Biochemist: The target is a restriction endonuclease domain-containing protein from Cyanobacteriota, possibly just one domain of it, and the binder is a nanobody.

Target: MQLSATEAQQIALEFLLQDWNIPDAISDWFVVISSRLMGQYWYIVEIGIAGLPDRWYIQVYDTGECDPNYTFVSPIKSTEIDTDLGEFPAIIAEVLSSERNSR

Starting binder: DVQLVESGGGLVQPGGSLRLSCAASESTISDYAIAWYRQGPGEQRELVAVIISAGGTIYADSVKGRFTISRDNAKNMVYLLMSNLRPEDTAVYYCNRNYYDPWGQGTQVTVSS

Modelled complex:
């Protein structure tokens, strides 16, 4: 086992932030919720946005690589306009709207 | 998980003010985002305000300009200052770190019309 839970959490968070080009000033809105070691080989890291029920589930392998085919889950069904997002920083609203529509 | 306890609710007249408190008994909460939610009679729980560890805040449209969320890390507390209260603000108010964490008992706010 090459990674600690803390290392896996950091790797997953950085992967997601880079995937969406999140500015450093906005990164604190992304929160690690939990991580779970799967057997002896990788973690599943749960990431969300402060105050919202949306979740990313990202696999972090013992090599330090993330699976680019992560799972996104939300109980909020996106329609024309995501009205719950209007008070959040614009890039957060953009990311969530995109993720909710792509699944 | 962090256990949070809400307090400060009560009965107030329209236009009145209350300050709600969110306290952690066992854990330091300064590293966490904390959110207030409310659930009125027959309604779904709704987000009221969020404060992140860096101090950024957001508010629901229905409370913007009337409510202020703040944190005091030295006291390990998060507050919701509610001003110019209206009957539609009547609800049980909850604070939580994570939306899916177990909810506390909440604190009742009643604005009599």

Numbering runs sequentially along each chain, without an antibody scheme. Where is the site?

Structural biologist: It spans the target's helical D28 and W29, strand residues I33 and R55, and loops bearing A50 to D54, E87 and F88. The structures are computed, and every effect on binding is a judgement from a modelled interface, not a measurement.

Biochemist: The first mutant is A35P+I52H. Binder A35 in CDR1 grazes target G51, and I52 in CDR2 rests against target D28 and W29. Could these edits boost binding?

Structural biologist: No, they likely reduce it sharply, and no reliable pose emerges. Proline may disturb the binder's strand, or polar histidine may suit W29 poorly. The pair doesn't separate those possibilities.

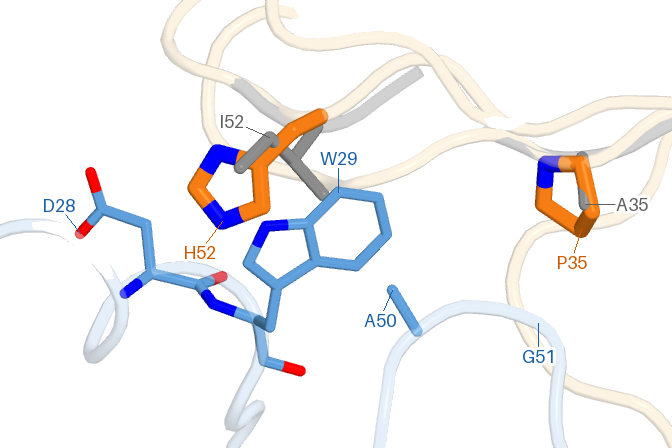
A35P+I52H overlaid on the earlier pose near target D28, W29 and G51, with old side chains gray, new ones orange and target residues blue. In every panel, a dashed line is a polar contact in that particular model; the text follows the consensus of the predictions, so the two can differ.

Biochemist: Binder I58 in CDR2 lies against target W29, E87 and F88. Any binding benefit from I58W?

Structural biologist: None, it's a severe predicted liability, with no trustworthy placement. Isoleucine probably fits between the target's aromatic rings in a way that bulky tryptophan cannot.

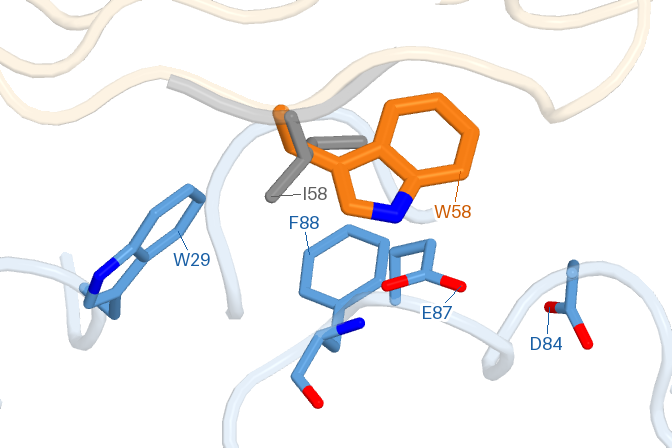
I58W with target W29, E87 and F88.

Biochemist: Binder Y59 in CDR2 skims target E87, while N98 in CDR3 contacts target I33 and hydrogen-bonds to R55. Characterise the effect of Y59K+N98M.

Structural biologist: Strongly unfavourable in the prediction, which leaves the pose uncertain. Methionine can't replace asparagine's hydrogen bonding, but the lysine could equally be responsible.

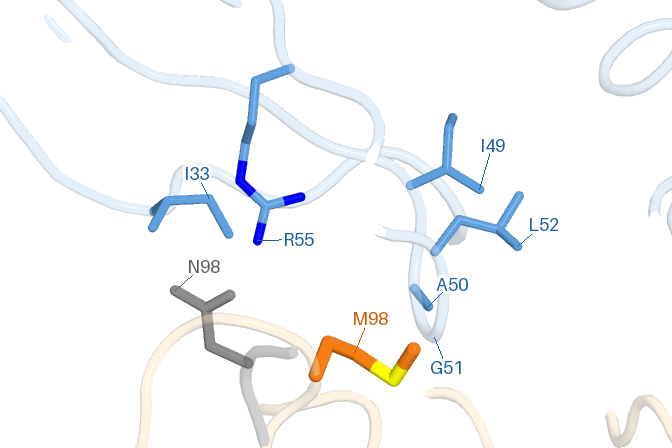
N98M overlaid on the earlier pose near target I33 and R55.

Biochemist: Binder A54 in CDR2 just reaches target D28, and I58 meets W29, E87 and F88. What happens with A54P+I58P?

Structural biologist: Binding probably deteriorates greatly, and no pose is convincing. Proline restricts the backbone and lacks an amide hydrogen, so either edit might distort CDR2. I58P also removes a branched packing group.

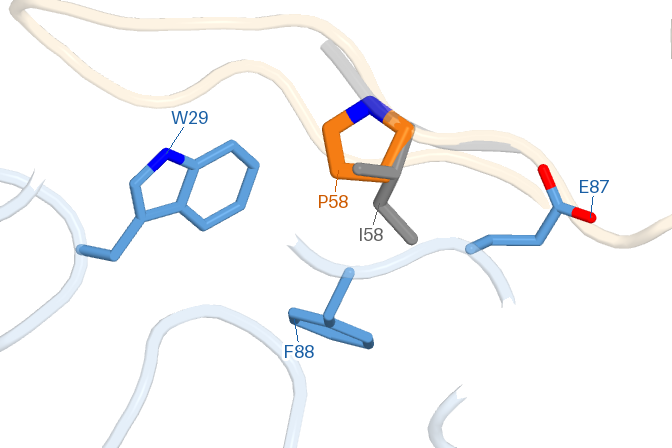
I58P overlaid on the earlier pose near target W29, E87 and F88.

Biochemist: Binder G56 in CDR2 brushes target W29, and Y99 in CDR3 sits on target P53. After G56D+Y99L, how well does it bind?

Structural biologist: Probably far less well, with no dependable pose. Aromatic rings stack well against proline, so leucine may be a poor substitute, though this mutant alone can't clear the aspartate.

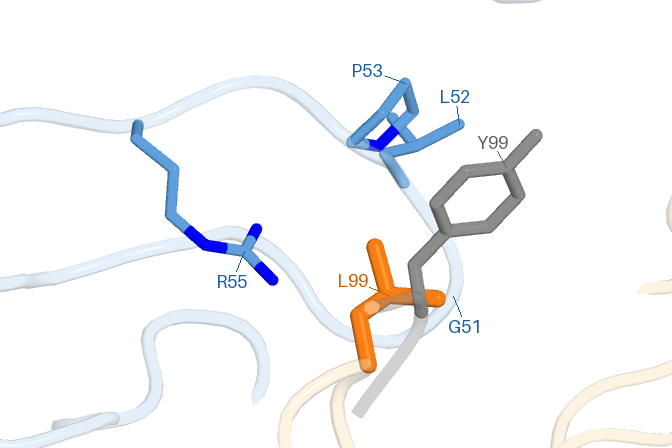
Y99L overlaid on the earlier pose near target P53.

Biochemist: Back to binder I52, against target D28 and W29. Could I52R boost binding?

Structural biologist: No, it likely cuts binding drastically, and the binder finds no settled position. Arginine could in principle pair with D28, but a compact nonpolar shape against W29 seems to matter more.

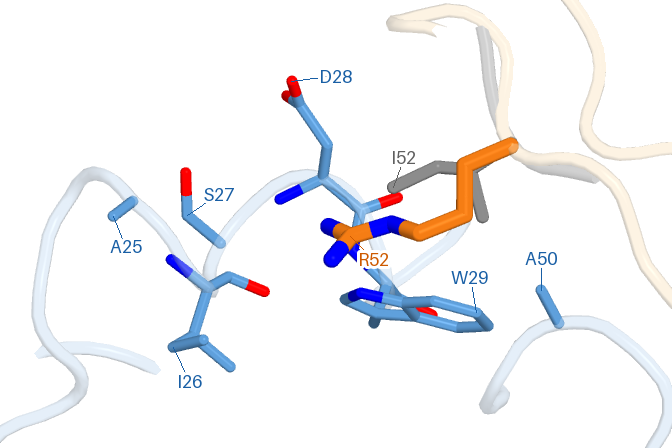
I52R overlaid on the earlier pose near target D28 and W29.

Biochemist: Any benefit from A54Y, where the binder's alanine only grazes target D28?

Structural biologist: None, it's predicted to do much worse, without a credible pose. So slight a contact explains little. Perhaps this CDR2 turn needs a small, unconstrained residue.

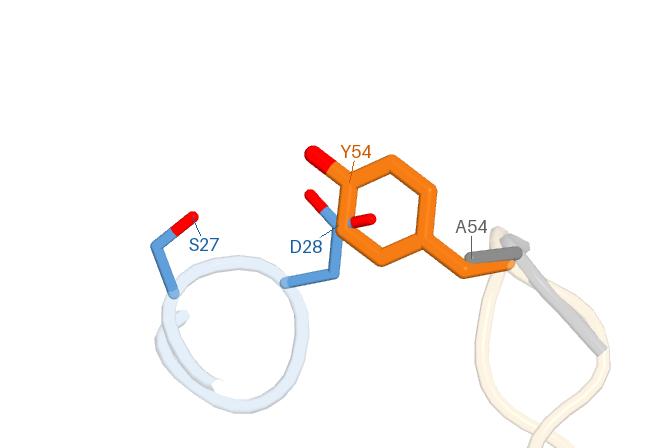
A54Y overlaid on the earlier pose near target S27 and D28.

Biochemist: Characterise Y59H, at the binder tyrosine that skims target E87.

Structural biologist: Favourable: predicted binding improves, and this mutant becomes the current lead. Histidine makes the same marginal contact with E87, so the contacts don't explain the gain.

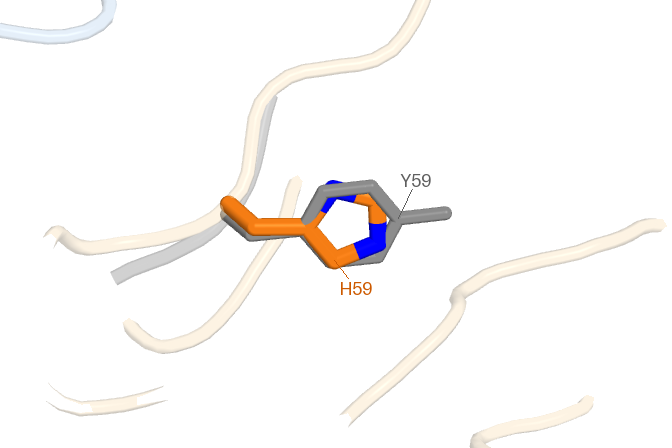
Y59H, with no target residue close enough to be drawn.

Biochemist: Keeping H59, what happens with G56D+Y99F? Binder G56 brushes target W29, and Y99 lies on P53.

Structural biologist: Binding probably improves, so both edits join the current lead. D56 now packs against W29, and F99 still covers P53. Binder Y100 also gains contact with target I33 and a hydrogen bond to R55. Neither edit can take sole credit. The contrast with G56D+Y99L suggests that the ring at 99 matters and its hydroxyl is dispensable, although that mutant also lacked H59.

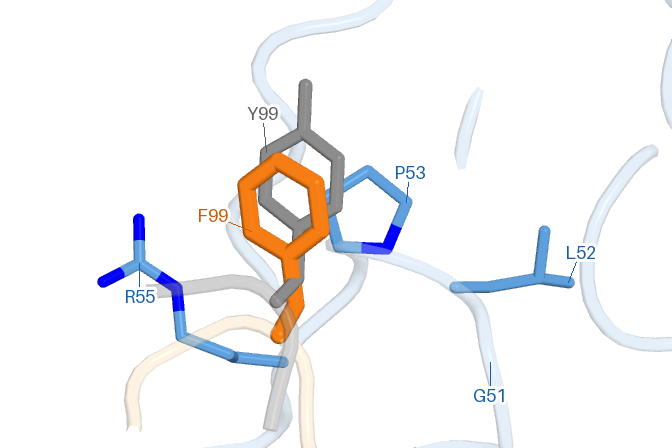
Y99F with target P53 and neighbouring G51, L52 and R55.

Biochemist: Binder I52 touches target D28 and W29. Y100 in CDR3 lies against target I33, P53 and R55, hydrogen-bonding to R55 and the P53 backbone. After I52L+Y100G, how well does it bind?

Structural biologist: Probably far less well than the current lead, and the pose is unresolved. Glycine removes a well-connected side chain, a plausible cause, but leucine's different branching may contribute.

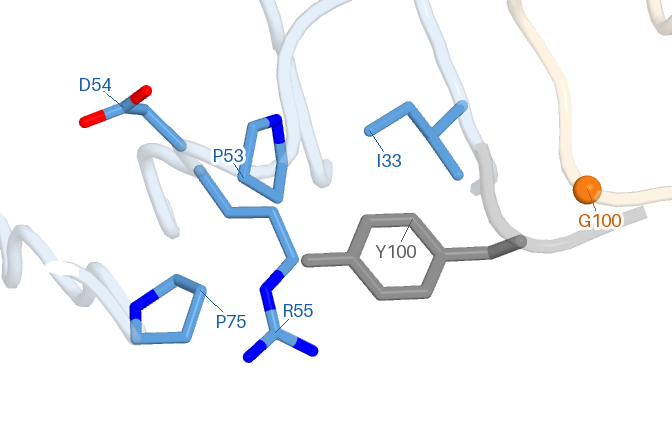
Y100G overlaid on the earlier pose near target I33, P53 and R55.

Biochemist: Could Y100E alone boost binding? It replaces that same tyrosine against target I33, P53 and R55.

Structural biologist: No, it likely weakens binding severely, with no reliable pose. A possible charge pair with R55 apparently can't replace a broad ring that packs and also hydrogen-bonds. Nearby target D54 might repel glutamate too.

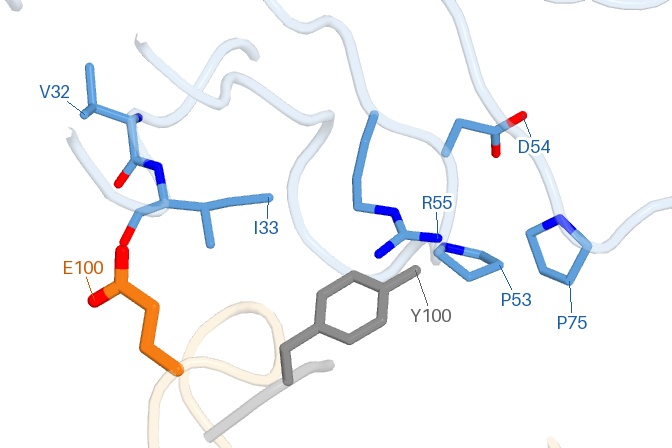
Y100E overlaid on the earlier pose near target I33, P53, D54 and R55.

Biochemist: Any benefit from I52L+F99L? Binder I52 meets target D28 and W29, and F99 covers P53.

Structural biologist: None, it's a major predicted liability, and the placement is uncertain. Both mutants with leucine at 99 fare badly, consistent with P53 favouring a ring. But so do both with I52L, and neither edit appears alone.

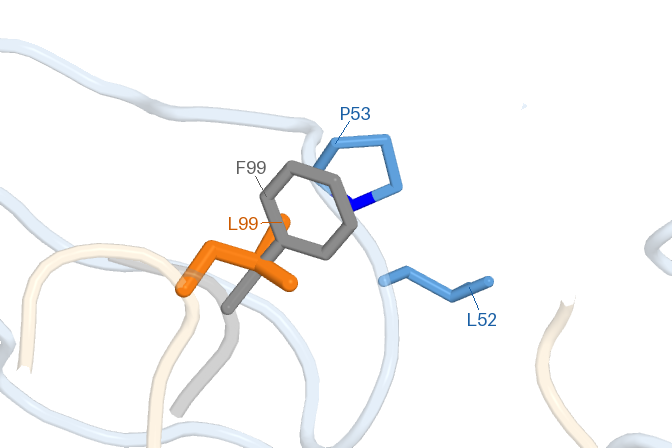
F99L overlaid on the earlier pose near target L52 and P53.

Biochemist: Characterise I52P by itself, again replacing the isoleucine against target D28 and W29.

Structural biologist: Very unfavourable: predicted binding suffers badly. P52 keeps W29 but loses D28. Binder S53 now hydrogen-bonds to D28, and binder R97 reaches target V31. However, binder V50 loses target A50, and Y100 loses its hydrogen bond to R55. Proline seems to shift the fit across the site, and the new contacts don't compensate.

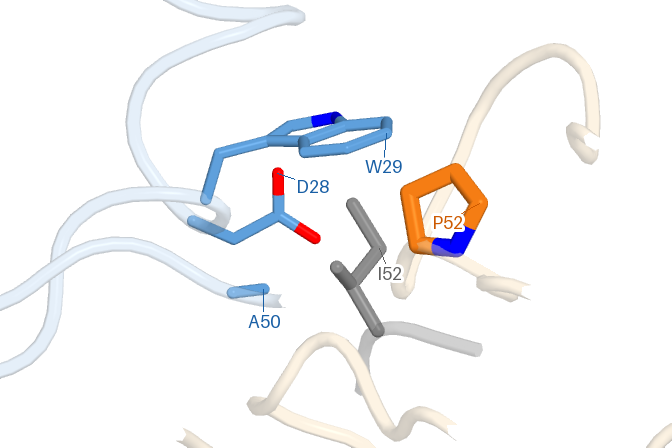
I52P with target D28, W29 and A50.

Biochemist: What happens with I52R in the current lead, where the isoleucine still rests on target D28 and W29?

Structural biologist: Binding probably deteriorates steeply, again without a convincing pose. The same result in both backgrounds suggests that this spot needs isoleucine's shape more than a partner for D28's charge.

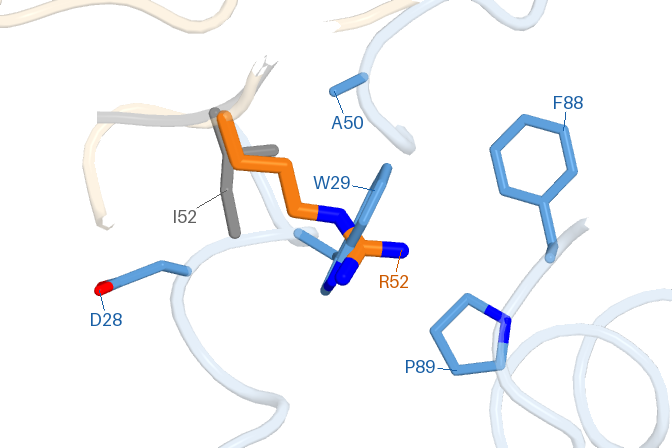
I52R overlaid on the earlier pose near target D28, W29, A50 and F88.

Biochemist: Binder V50 in CDR2 contacts target W29 and A50, while H59 skims E87. After V50L+H59Y, how well does it bind?

Structural biologist: Probably less well, though the drop is not drastic. L50 keeps valine's contacts and adds target G51 and F88, while Y59 still only grazes E87. Leucine may crowd the site, but undoing the favourable Y59H could account for the loss by itself.

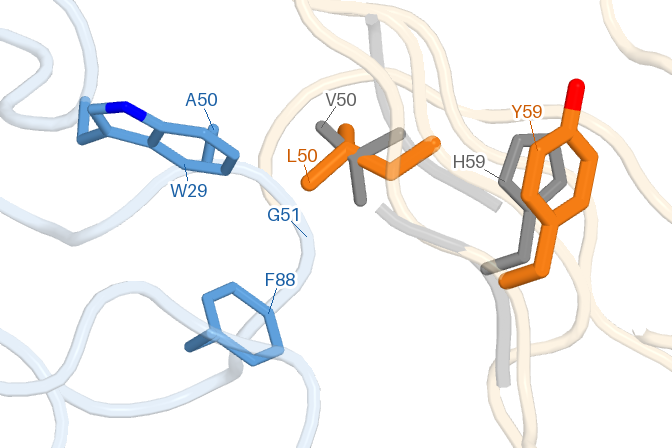
V50L+H59Y with target W29, A50, G51 and F88.

Biochemist: Could V50H boost binding, replacing the valine against target W29 and A50?

Structural biologist: No, it likely reduces it greatly. The modelled binder adopts a different pose, with H50 against target W42 and Y61. A larger, polar ring probably fits poorly in valine's nonpolar niche.

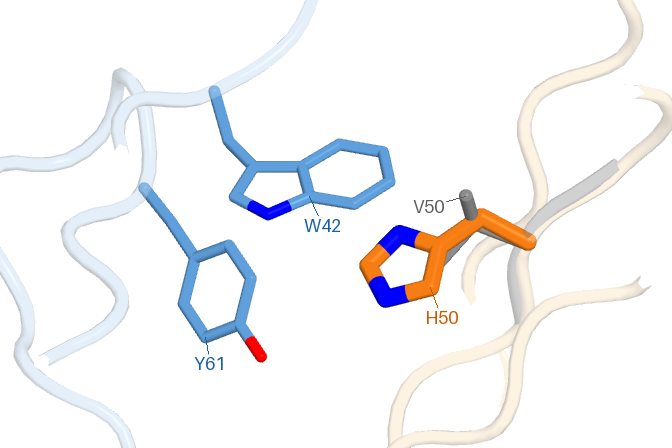
V50H near target W42 and Y61, with the old binder overlaid on the new pose.

Biochemist: Which design comes out best overall?

Structural biologist: The one carrying G56D+Y59H+Y99F. It is predicted to bind far better than the start, with moderate confidence in its interface.

Final binder: DVQLVESGGGLVQPGGSLRLSCAASESTISDYAIAWYRQGPGEQRELVAVIISAGDTIHADSVKGRFTISRDNAKNMVYLLMSNLRPEDTAVYYCNRNFYDPWGQGTQVTVSS

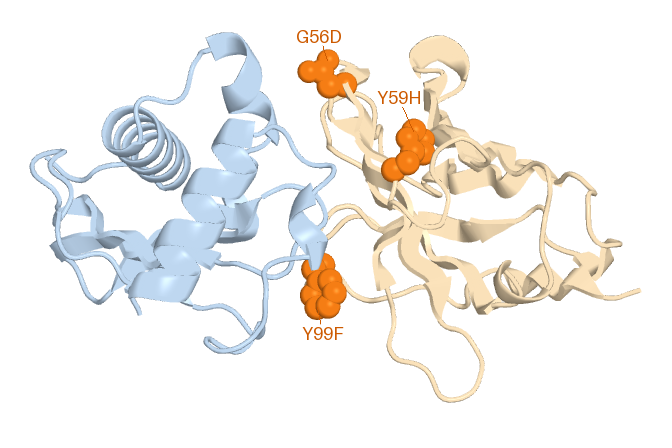
The whole final complex, with the target pale blue, the binder pale orange and side chains that differ from the start as orange spheres.

Biochemist: So what does this target want from a binder?

Structural biologist: Around target W29, the predictions favour compact, branched, nonpolar side chains: binder V50, I52 and I58, the last also reaching F88. Beside them, they favour a small residue at 54 and histidine at 59, and they accommodate D56 against W29.

Around target P53, they favour aromatic rings: F99, and Y100, which also packs against I33 and hydrogen-bonds to R55 and the P53 backbone.

The binder's framework contributes too, though no edit probes these positions. Y37 hydrogen-bonds to the target's G51 backbone, L47 lies against G51 and F88, and K64 forms a salt bridge with E87, despite the like charge of binder D61 nearby.

The predictions argue against bulky rings at 50, 54 or 58, arginine or proline at 52, and giving up the tyrosine at 100. Less certainly, they disfavour leucine at 52 or 99 and prolines elsewhere in CDR2. Preserving the fit appears to matter more here than adding contacts or complementary charges.